# Mutating a minibinder against a nematode globin

The target is a globin domain-containing protein from the nematode order Rhabditida, and the sequence used may be one domain of it.

Target sequence: MVVNTDLLKKHASQYKMGRDTAAEYHKQLFTLHPDLAEPYGAEDIDPDSLVRSQKFMMYGSSELQYFFRLPTVFGDDRQWRSALGSFKEHYDDVGFPLEKFNKVTDAFLAAMAKNAGGVTPEQKKGWEELLSKAYADMKSWGWY

The starting design, a 64-residue helical minibinder: PERSSKEDADLVKQFLKLLELYLEFSDDNGTFNAALFKFILELADEDPALRKVYKEFLREYLHQ

Folding the sequences together gives this model.
């Protein structure tokens, strides 16, 4: 498996972070996977309203940082495991079932498409391979 | 005021984690980090509890 981490770091740097974009990942996640709203206490909330939610502005800010950190540590096994460990700790606090991590990629890519200048086929492939590796490694470590 | 919900306590906890994670984040995402920091300041300015936490954070962790 070959991941072009420089491409992914550049793509992450293009995310137009701010008030109107902070909650986009969760808007996409709950639209595409309504069952994943429950751990966040959001199963009865219209995903389109999340842009005005301070709670999801903060969750979005944190989770985007966790996603964007991954290409910066890929290739250093110790830092890779440490970064995923911090991400897992966040999910444990939320109550997000880690075995569902393989369902986040389409929502993440949708947020990048909207707020990071689009998603090219190479960017899509790179993020899919990176997040698939993260999911597989967490399973191999027994974390779910 | 006393009706500050468990949700407000959770917001403060998540804000602290956001600040700590920001310190750990790689400079490789510098444009994103700069925009994120500006947004963090906006959040702190809008909410007295977050503003207090932010000022304590600056005093302890960003003193340079």
């Amino acid at each position: 498996m070959v991941v072009n981490t420089d491409l992914l770091k550049k793509h992450a740097s293009q995310y137009k972070m701010g008030r109107d974009t902070a909650a986009e990942y969760h808007k996409q996640l709950f639209t595409l996977h309504p069952d994943l709203a429950e751990p966040y206490g959001a199963e009865d909330i219209d995903p389109d309203s999340l842009v005005r939610s301070q709670k999801f502005m903060m969750y979005g800010s944190s989770e985007l940082q966790y996603f964007f950190r991954l290409p910066t540590v890929f290739g250093d096994d110790r830092q890779w495991r440490s970064a995923l460990g911090s991400f897992k700790e966040h999910y444990d606090d939320v109550g997000f079932p880690l075995e569902k991590f393989n369902k986040v990629t389409d929502a993440f890519l949708a947020a990048m498409a909207k707020n990071a200048g689009g998603v090219t086929p190479e960017q899509k492939k790179g993020w899919e391979e990176l997040l698939s590796k993260a999911y597989a490694d967490m399973k191999s470590w027994g974390w779910y | 005021p006393e009706r500050s919900s468990k949700e407000d306590a959770d917001l403060v906890k998540q804000f602290l984690k956001l600040l700590e994670l920001y310190l750990e984040f790689s400079d490789d995402n510098g444009t994103f980090n700069a925009a994120l920091f500006k947004f963090i300041l906006e959040l702190a300015d809008e909410d007295p509890a977050l503003r207090k936490v932010y000022k304590e954070f600056l005093r302890e962790y960003l003193h340079q």

The site on the target combines a helical stretch from Q54 to T72 with a loop carrying Y15, M17, G18 and R19, and also takes in A12, S13, A22 and D93. It mixes nonpolar side chains, such as M17, M58 and F68, with the charges of R19, R69 and D93.

All structures and outcomes here are computed predictions, not laboratory measurements. Each candidate is made from the best design so far and compared with it, and mutations are always in the binder.

## Candidate 1: E42->D

What happens when an acidic side chain on helix 2 loses one carbon?

Result: E42->D is predicted to be strongly deleterious. E42 only grazes target R19, and aspartate has no lasting contact. Elsewhere, binder F32 loses target Y15 and M17, and binder N29 loses its hydrogen bond to the backbone of target F68. Those losses may outweigh gains at other positions, but the local change hardly explains so large an effect.

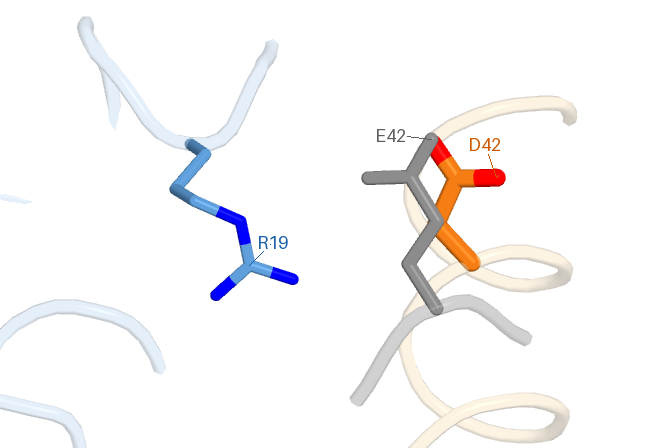
E42->D near target R19, with the old side chain in gray, the new one in orange and the target in blue. Here and below, any dashes link polar atoms that lie close in one sampled model; the discussion ignores those that don't recur across predictions.

## Candidate 2: F25->T

How does threonine fare in place of a phenylalanine on helix 1?

Result: The prediction for F25->T is deleterious. The ring lies against target Q65, F68 and R69, whereas threonine only brushes Q65 and R69. It is probably too short to cover that surface.

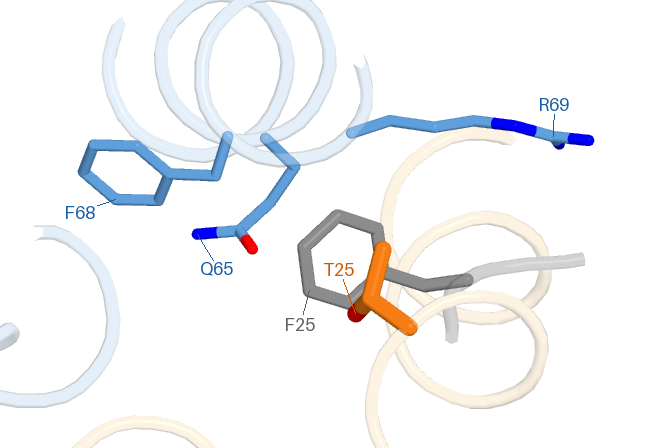
F25->T beside target Q65, F68 and R69.

## Candidate 3: D28->E/E46->R

What follows from lengthening an acid on helix 1 and reversing a charge on helix 2?

Result: D28->E/E46->R is predicted to be strongly deleterious. Beforehand, D28 forms a salt bridge with target K9, and E46 with target R19. Afterward, the binder cannot be placed reliably. An arginine facing R19 could be repelled, but neither mutation is tested alone.

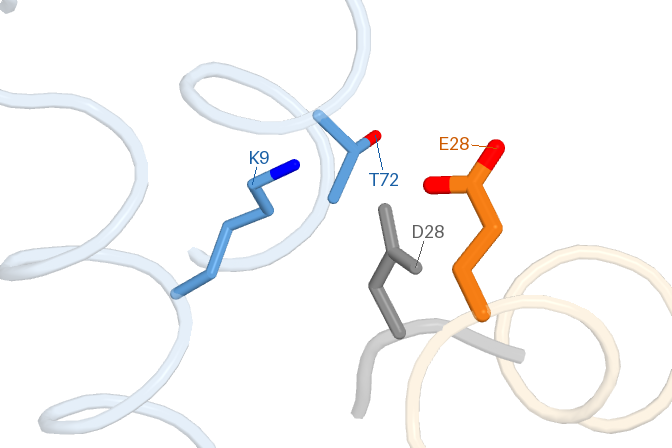
The D28->E mutation with target K9 and T72.

## Candidate 4: F32->L

What does trading an aromatic ring for leucine do on helix 2?

Result: F32->L comes out as deleterious in the prediction. F32 nestles against target Y15, M17 and F68, while leucine rests on target S13 instead. Binder L36 also loses target M17. Being hydrophobic seems insufficient here, and the ring's size and flat shape probably matter.

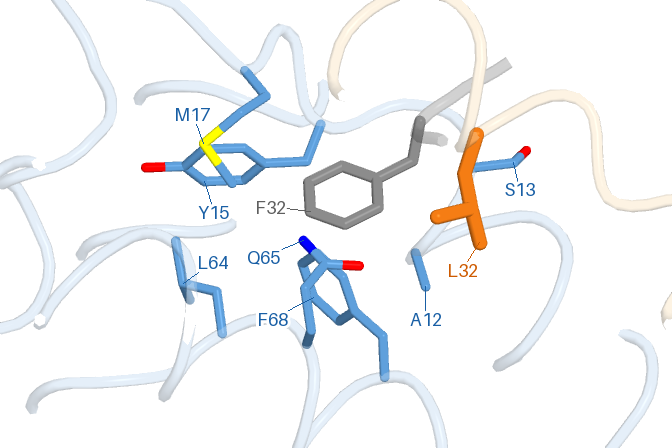
F32->L among target S13, Y15, M17 and F68.

## Candidate 5: E24->D

How does a shorter acid do at position 24 of helix 1?

Result: E24->D is predicted to be deleterious. Glutamate makes a salt bridge with target R69, which aspartate scarcely reaches. The charge is unchanged, so lost length is the likely cause.

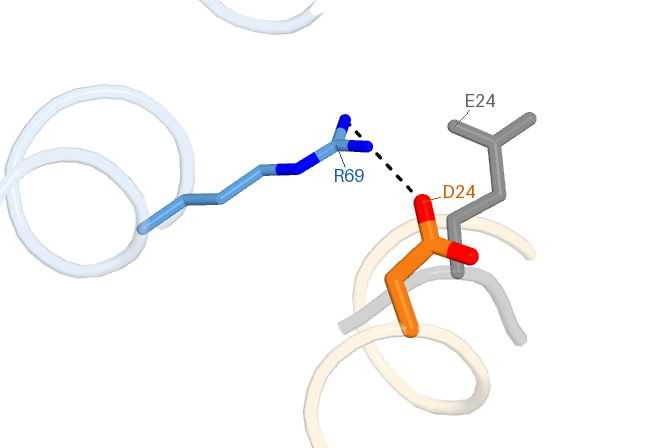
E24->D opposite target R69.

## Candidate 6: F25->K/D28->A

What if helix 1 takes lysine for a ring and alanine for an acid?

Result: A strongly deleterious effect is predicted for F25->K/D28->A. No dependable binding arrangement emerges, so the new contacts are unknown. The pair removes both the ring on target Q65, F68 and R69 and the acid paired with target K9. Lysine may also be unwelcome near the positive R69, though the contributions cannot be separated.

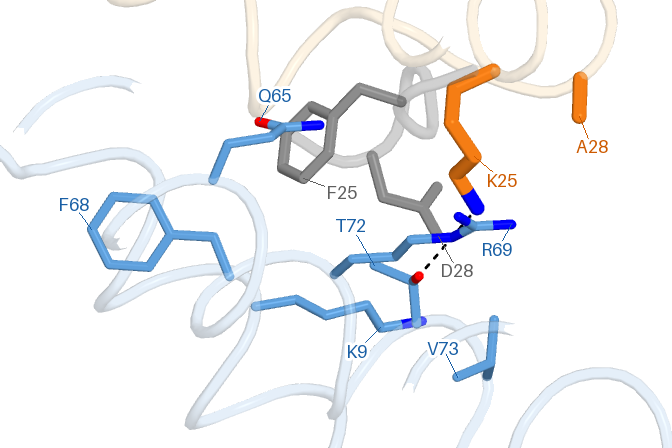
F25->K/D28->A with target K9, Q65, F68 and R69.

## Candidate 7: L36->N

What is the effect of a polar amide replacing a leucine on helix 2?

Result: L36->N is predicted to be deleterious. Leucine touches target M17 and Q65, and asparagine keeps only M17. Binder F32 also slips off target Y15, and binder L21 off target S62. Asparagine is costly to shield from water and less suited to helices, either of which could contribute.

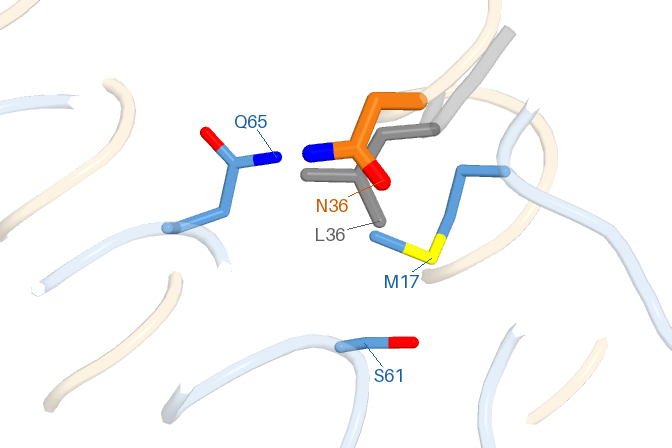
L36->N near target M17, S61 and Q65.

## Candidate 8: A35->P/E42->Y

How does helix 2 respond to a proline and a tyrosine together?

Result: The prediction for A35->P/E42->Y is strongly deleterious. A35 originally sits on target M17 and E42 skims target R19, but the mutant's position on the target is uncertain. Proline interrupts a helix's backbone hydrogen bonds, making it a plausible culprit, although the bulky tyrosine may contribute too.

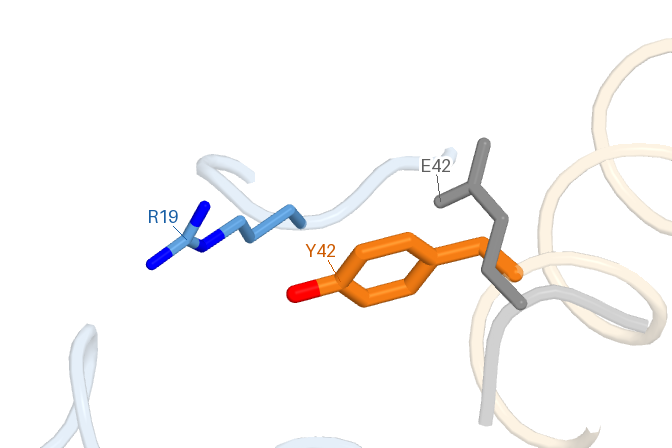
The E42->Y mutation beside target R19.

## Candidate 9: T31->S

What comes of removing a methyl group at position 31 of helix 2?

Result: T31->S is predicted to be beneficial. Threonine makes only glancing contact with target S13, whereas serine hydrogen-bonds to its backbone. Without the methyl, the hydroxyl may turn more freely toward its partner. Binder N29 gives up its bond to the backbone of target F68, apparently an affordable loss. S31 is carried forward.

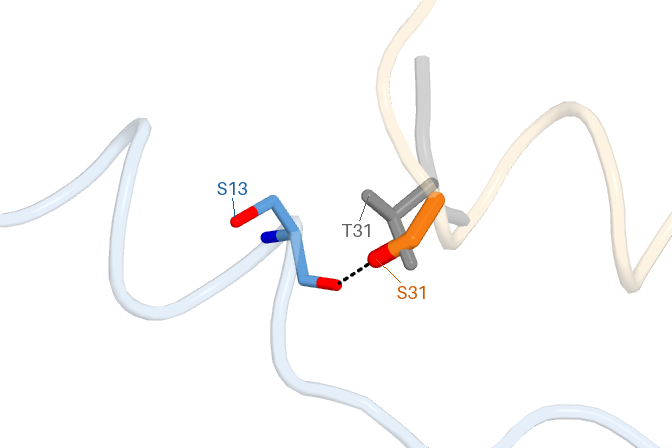
T31->S next to target S13.

## Candidate 10: F39->L/Y61->V

What happens when aromatic residues on helices 2 and 3 become smaller aliphatic ones?

Result: A beneficial effect is predicted for F39->L/Y61->V. F39 spans target M17, G18, R19, A22 and M57, and leucine retains just G18 and R19. Meanwhile, binder E42 gains a salt bridge to target R19, and binder L18 reaches target M58.

The smaller side chain may let the helices settle differently. Position 61 has no steady target contact before or after, but could act through the binder's fold, so neither mutation gets sole credit. Both join S31 in the best design so far.

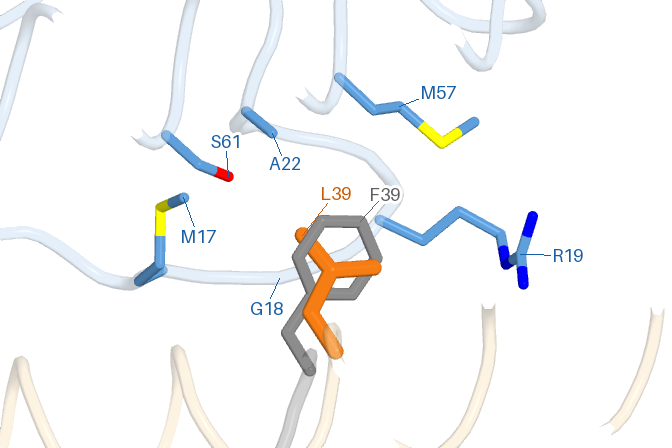
The F39->L mutation with target M17, G18, R19, A22 and M57.

## Candidate 11: F25->L/F32->Q

What if the rings at positions 25 and 32 give way to leucine and glutamine?

Result: F25->L/F32->Q is predicted to be neutral. Position 25 shifts from target R69 to Q65. Q32 keeps target F68 and exchanges packing against target Y15 and M17 for hydrogen bonds to the backbone of A12 and Y15. These bonds may offset the lost packing in this combination. The pair is not kept.

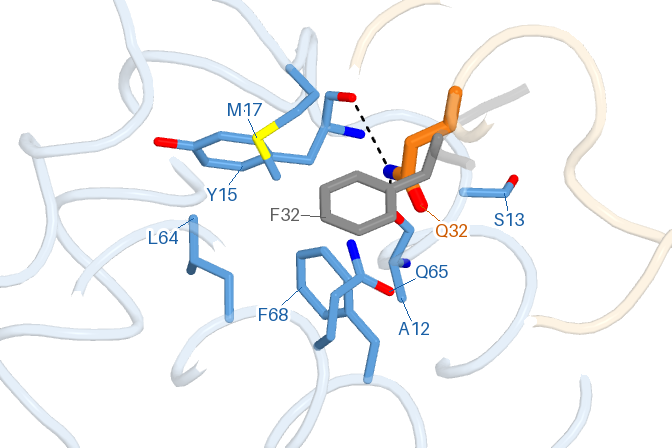
The F32->Q mutation among target A12, Y15, M17 and F68.

## Candidate 12: F32->Y

What does adding a hydroxyl to the ring at position 32 do?

Result: In the prediction, F32->Y is deleterious. Tyrosine meets the same target residues, Y15, M17 and F68, while binder L36 loses target S61 and binder K17 gains a hydrogen bond to target H90. The contacts offer no clear explanation, though burying a hydroxyl without a partner could carry a cost.

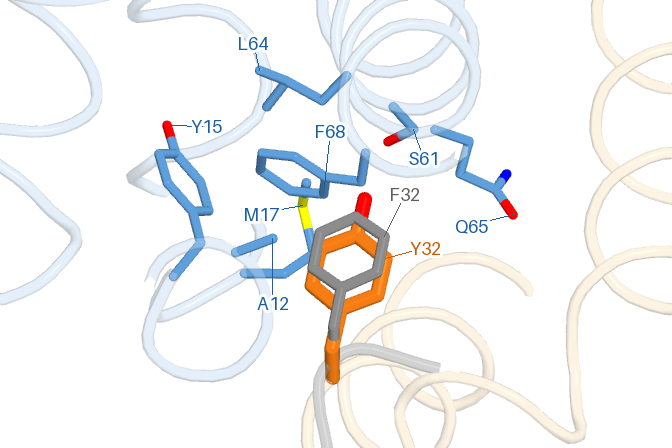
F32->Y against target Y15, M17 and F68.

## Candidate 13: F32->Q

How does glutamine at position 32 fare with F25 still in place?

Result: Alone, F32->Q is predicted to be deleterious. Glutamine again bonds to the backbone of target A12 and Y15 and touches F68, but lacks the ring's packing on Y15 and M17. This time binder L36 also loses target M17, and binder L21 loses target Q65. Glutamine's effect appears to depend on what occupies position 25.

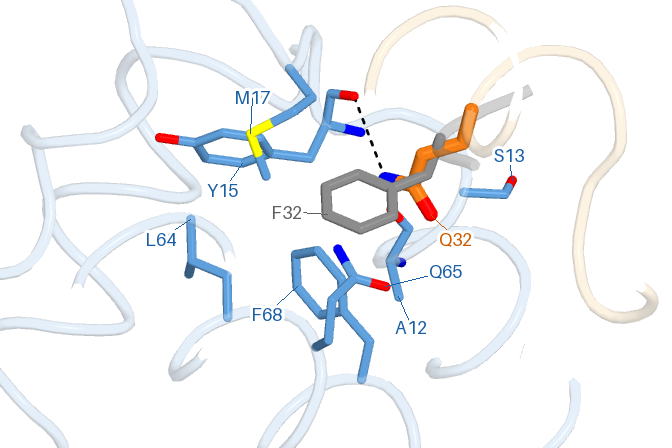
F32->Q with target A12, Y15, M17 and F68.

## Candidate 14: K17->N/L39->D

What follows when helix 1 drops a positive charge and helix 2 adds a negative one?

Result: K17->N/L39->D is predicted to be strongly deleterious. K17's salt bridge to target D93 disappears, and asparagine finds no stable replacement. D39 keeps target G18 and R19, adds M57 and hydrogen-bonds to the R19 backbone. The lost bridge, the cost of partly burying an acid, or both may outweigh these additions.

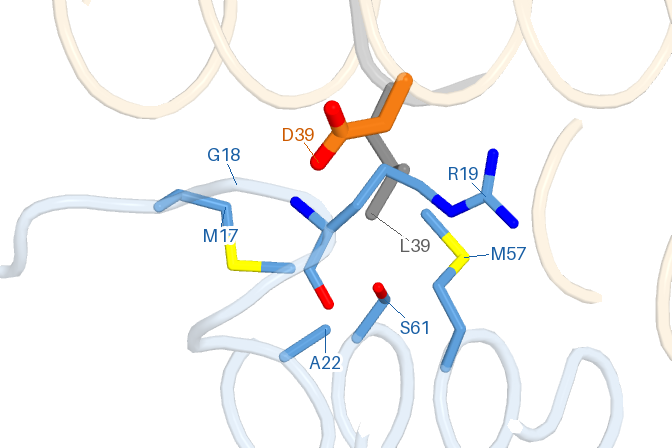
The L39->D mutation near target G18, R19 and M57.

## Candidate 15: F15->L

How does leucine compare with phenylalanine at position 15 of helix 1?

Result: The predicted effect of F15->L is strongly deleterious. F15 presses against target M58, which leucine hardly contacts. Binder L50 loses M58 as well, and binder L11 loses target K55. Aromatic rings pair well with methionine, and this one may organize the surrounding hydrophobic cluster.

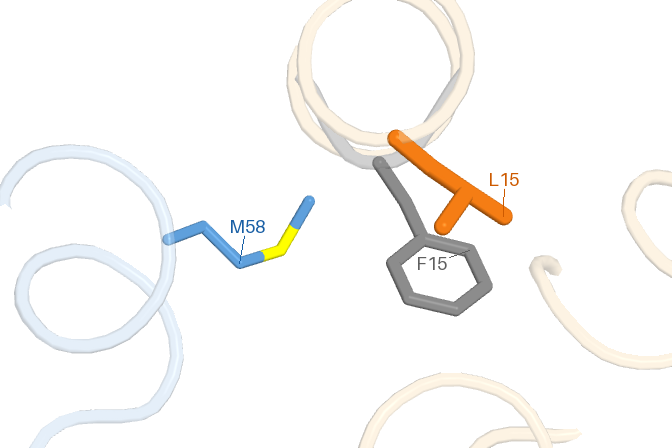
F15->L beside target M58.

## Candidate 16: N29->M/S31->K

What do longer side chains do where a binder loop leads into helix 2?

Result: N29->M/S31->K is predicted to be strongly deleterious. N29 rests on target S13, and S31 bonds to its backbone. The mutant docks differently, with M29 on target M57 and K31 just brushing target M17 and G18. This corner may need small polar residues, though either mutation could drive the shift.

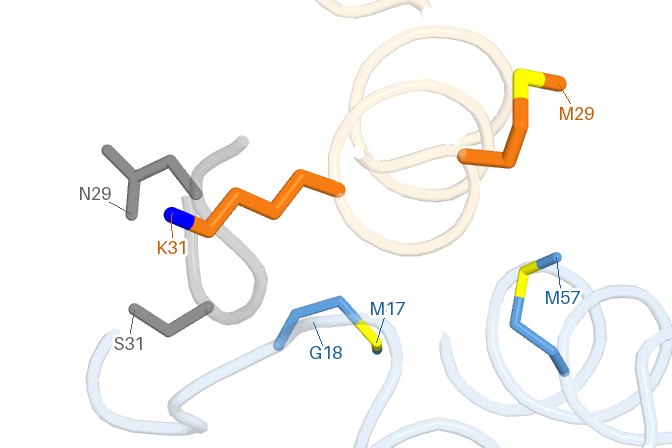
N29->M/S31->K near target M17, G18 and M57, with the old binder overlaid on the new pose.

## Candidate 17: F25->L

How does leucine at position 25 fare with F32 still in place?

Result: By itself, F25->L is predicted to be deleterious. Contact moves from target R69 to Q65, while binder F32 loses target Y15 and binder L36 loses target M17 and S61. The ring may help keep helix 2 seated. F25->L and F32->Q are thus each unfavorable alone yet neutral together, so their predicted effects do not simply add.

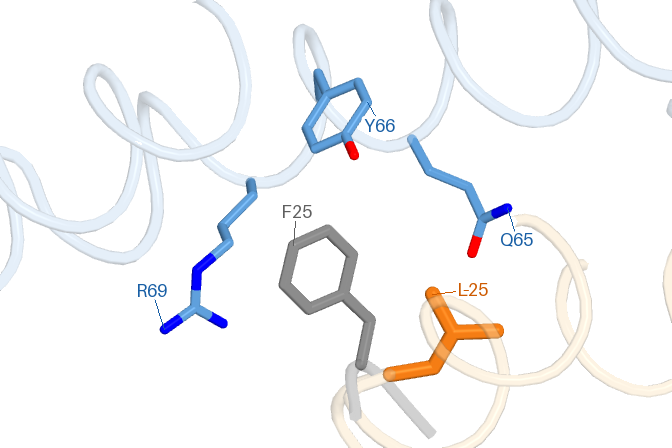
F25->L with target Q65, Y66 and R69.

## Candidate 18: L11->A

What happens when a leucine early in helix 1 is trimmed to alanine?

Result: L11->A is predicted to be neutral. Leucine leans on target K55, while alanine only skims target Q54 and M58, and binder L50 loses M58. Binder Q14 may compensate, gaining a hydrogen bond to the K55 backbone and contact with M58. The mutation is not kept.

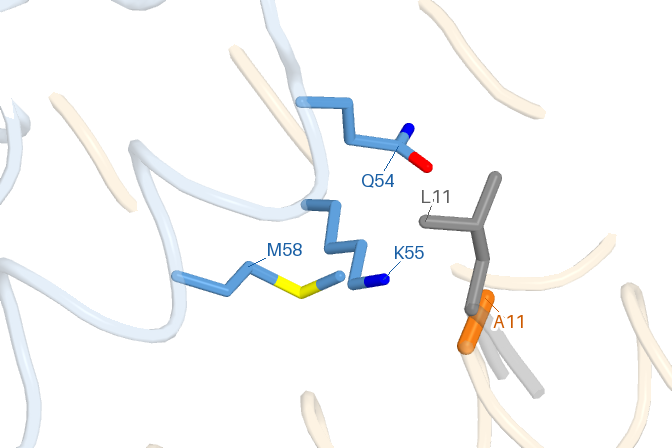
L11->A near target Q54, K55 and M58.

## The final design: T31->S/F39->L/Y61->V

The best design overall is candidate 10. It is predicted to be a large improvement on the start, and its interface is modelled with confidence.

Final sequence: PERSSKEDADLVKQFLKLLELYLEFSDDNGSFNAALFKLILELADEDPALRKVYKEFLREVLHQ

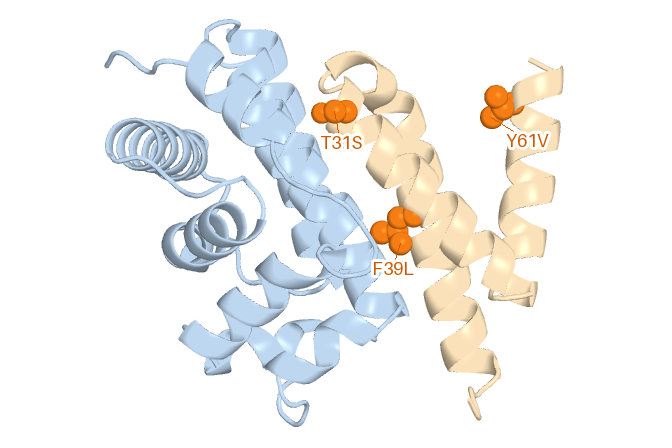
The final complex, with the target in pale blue, the binder in pale orange and the T31->S/F39->L/Y61->V side chains as orange spheres.

## What this target wants from a binder

The predictions favor a hydrophobic face built around phenylalanines: binder F15 on target M58, F25 on target R69, and F32 against target Y15, M17 and F68. Every single replacement tried at these positions does worse, including leucine at each and tyrosine at 32. Binder L18 and L21 fill out that face, and at position 36 leucine is preferred to asparagine. Position 11 tolerates alanine.

Smaller side chains are favored in some places. Serine at binder position 31 reaches the backbone of target S13, and leucine at 39 suits target G18 and R19, at least alongside valine at 61.

Around this face, the favored design matches the target's charges, with binder K13 and K17 at target D93, and binder E42 and E46 at target R19. In the starting design, glutamate is preferred to aspartate at both 24 and 42.

The predictions also argue against proline at binder position 35, positive charges at 25 or 46, long side chains at 29 and 31, and losing K17 while adding an acid at 39. These warnings come from paired mutations, so they apply most firmly to the combinations tried.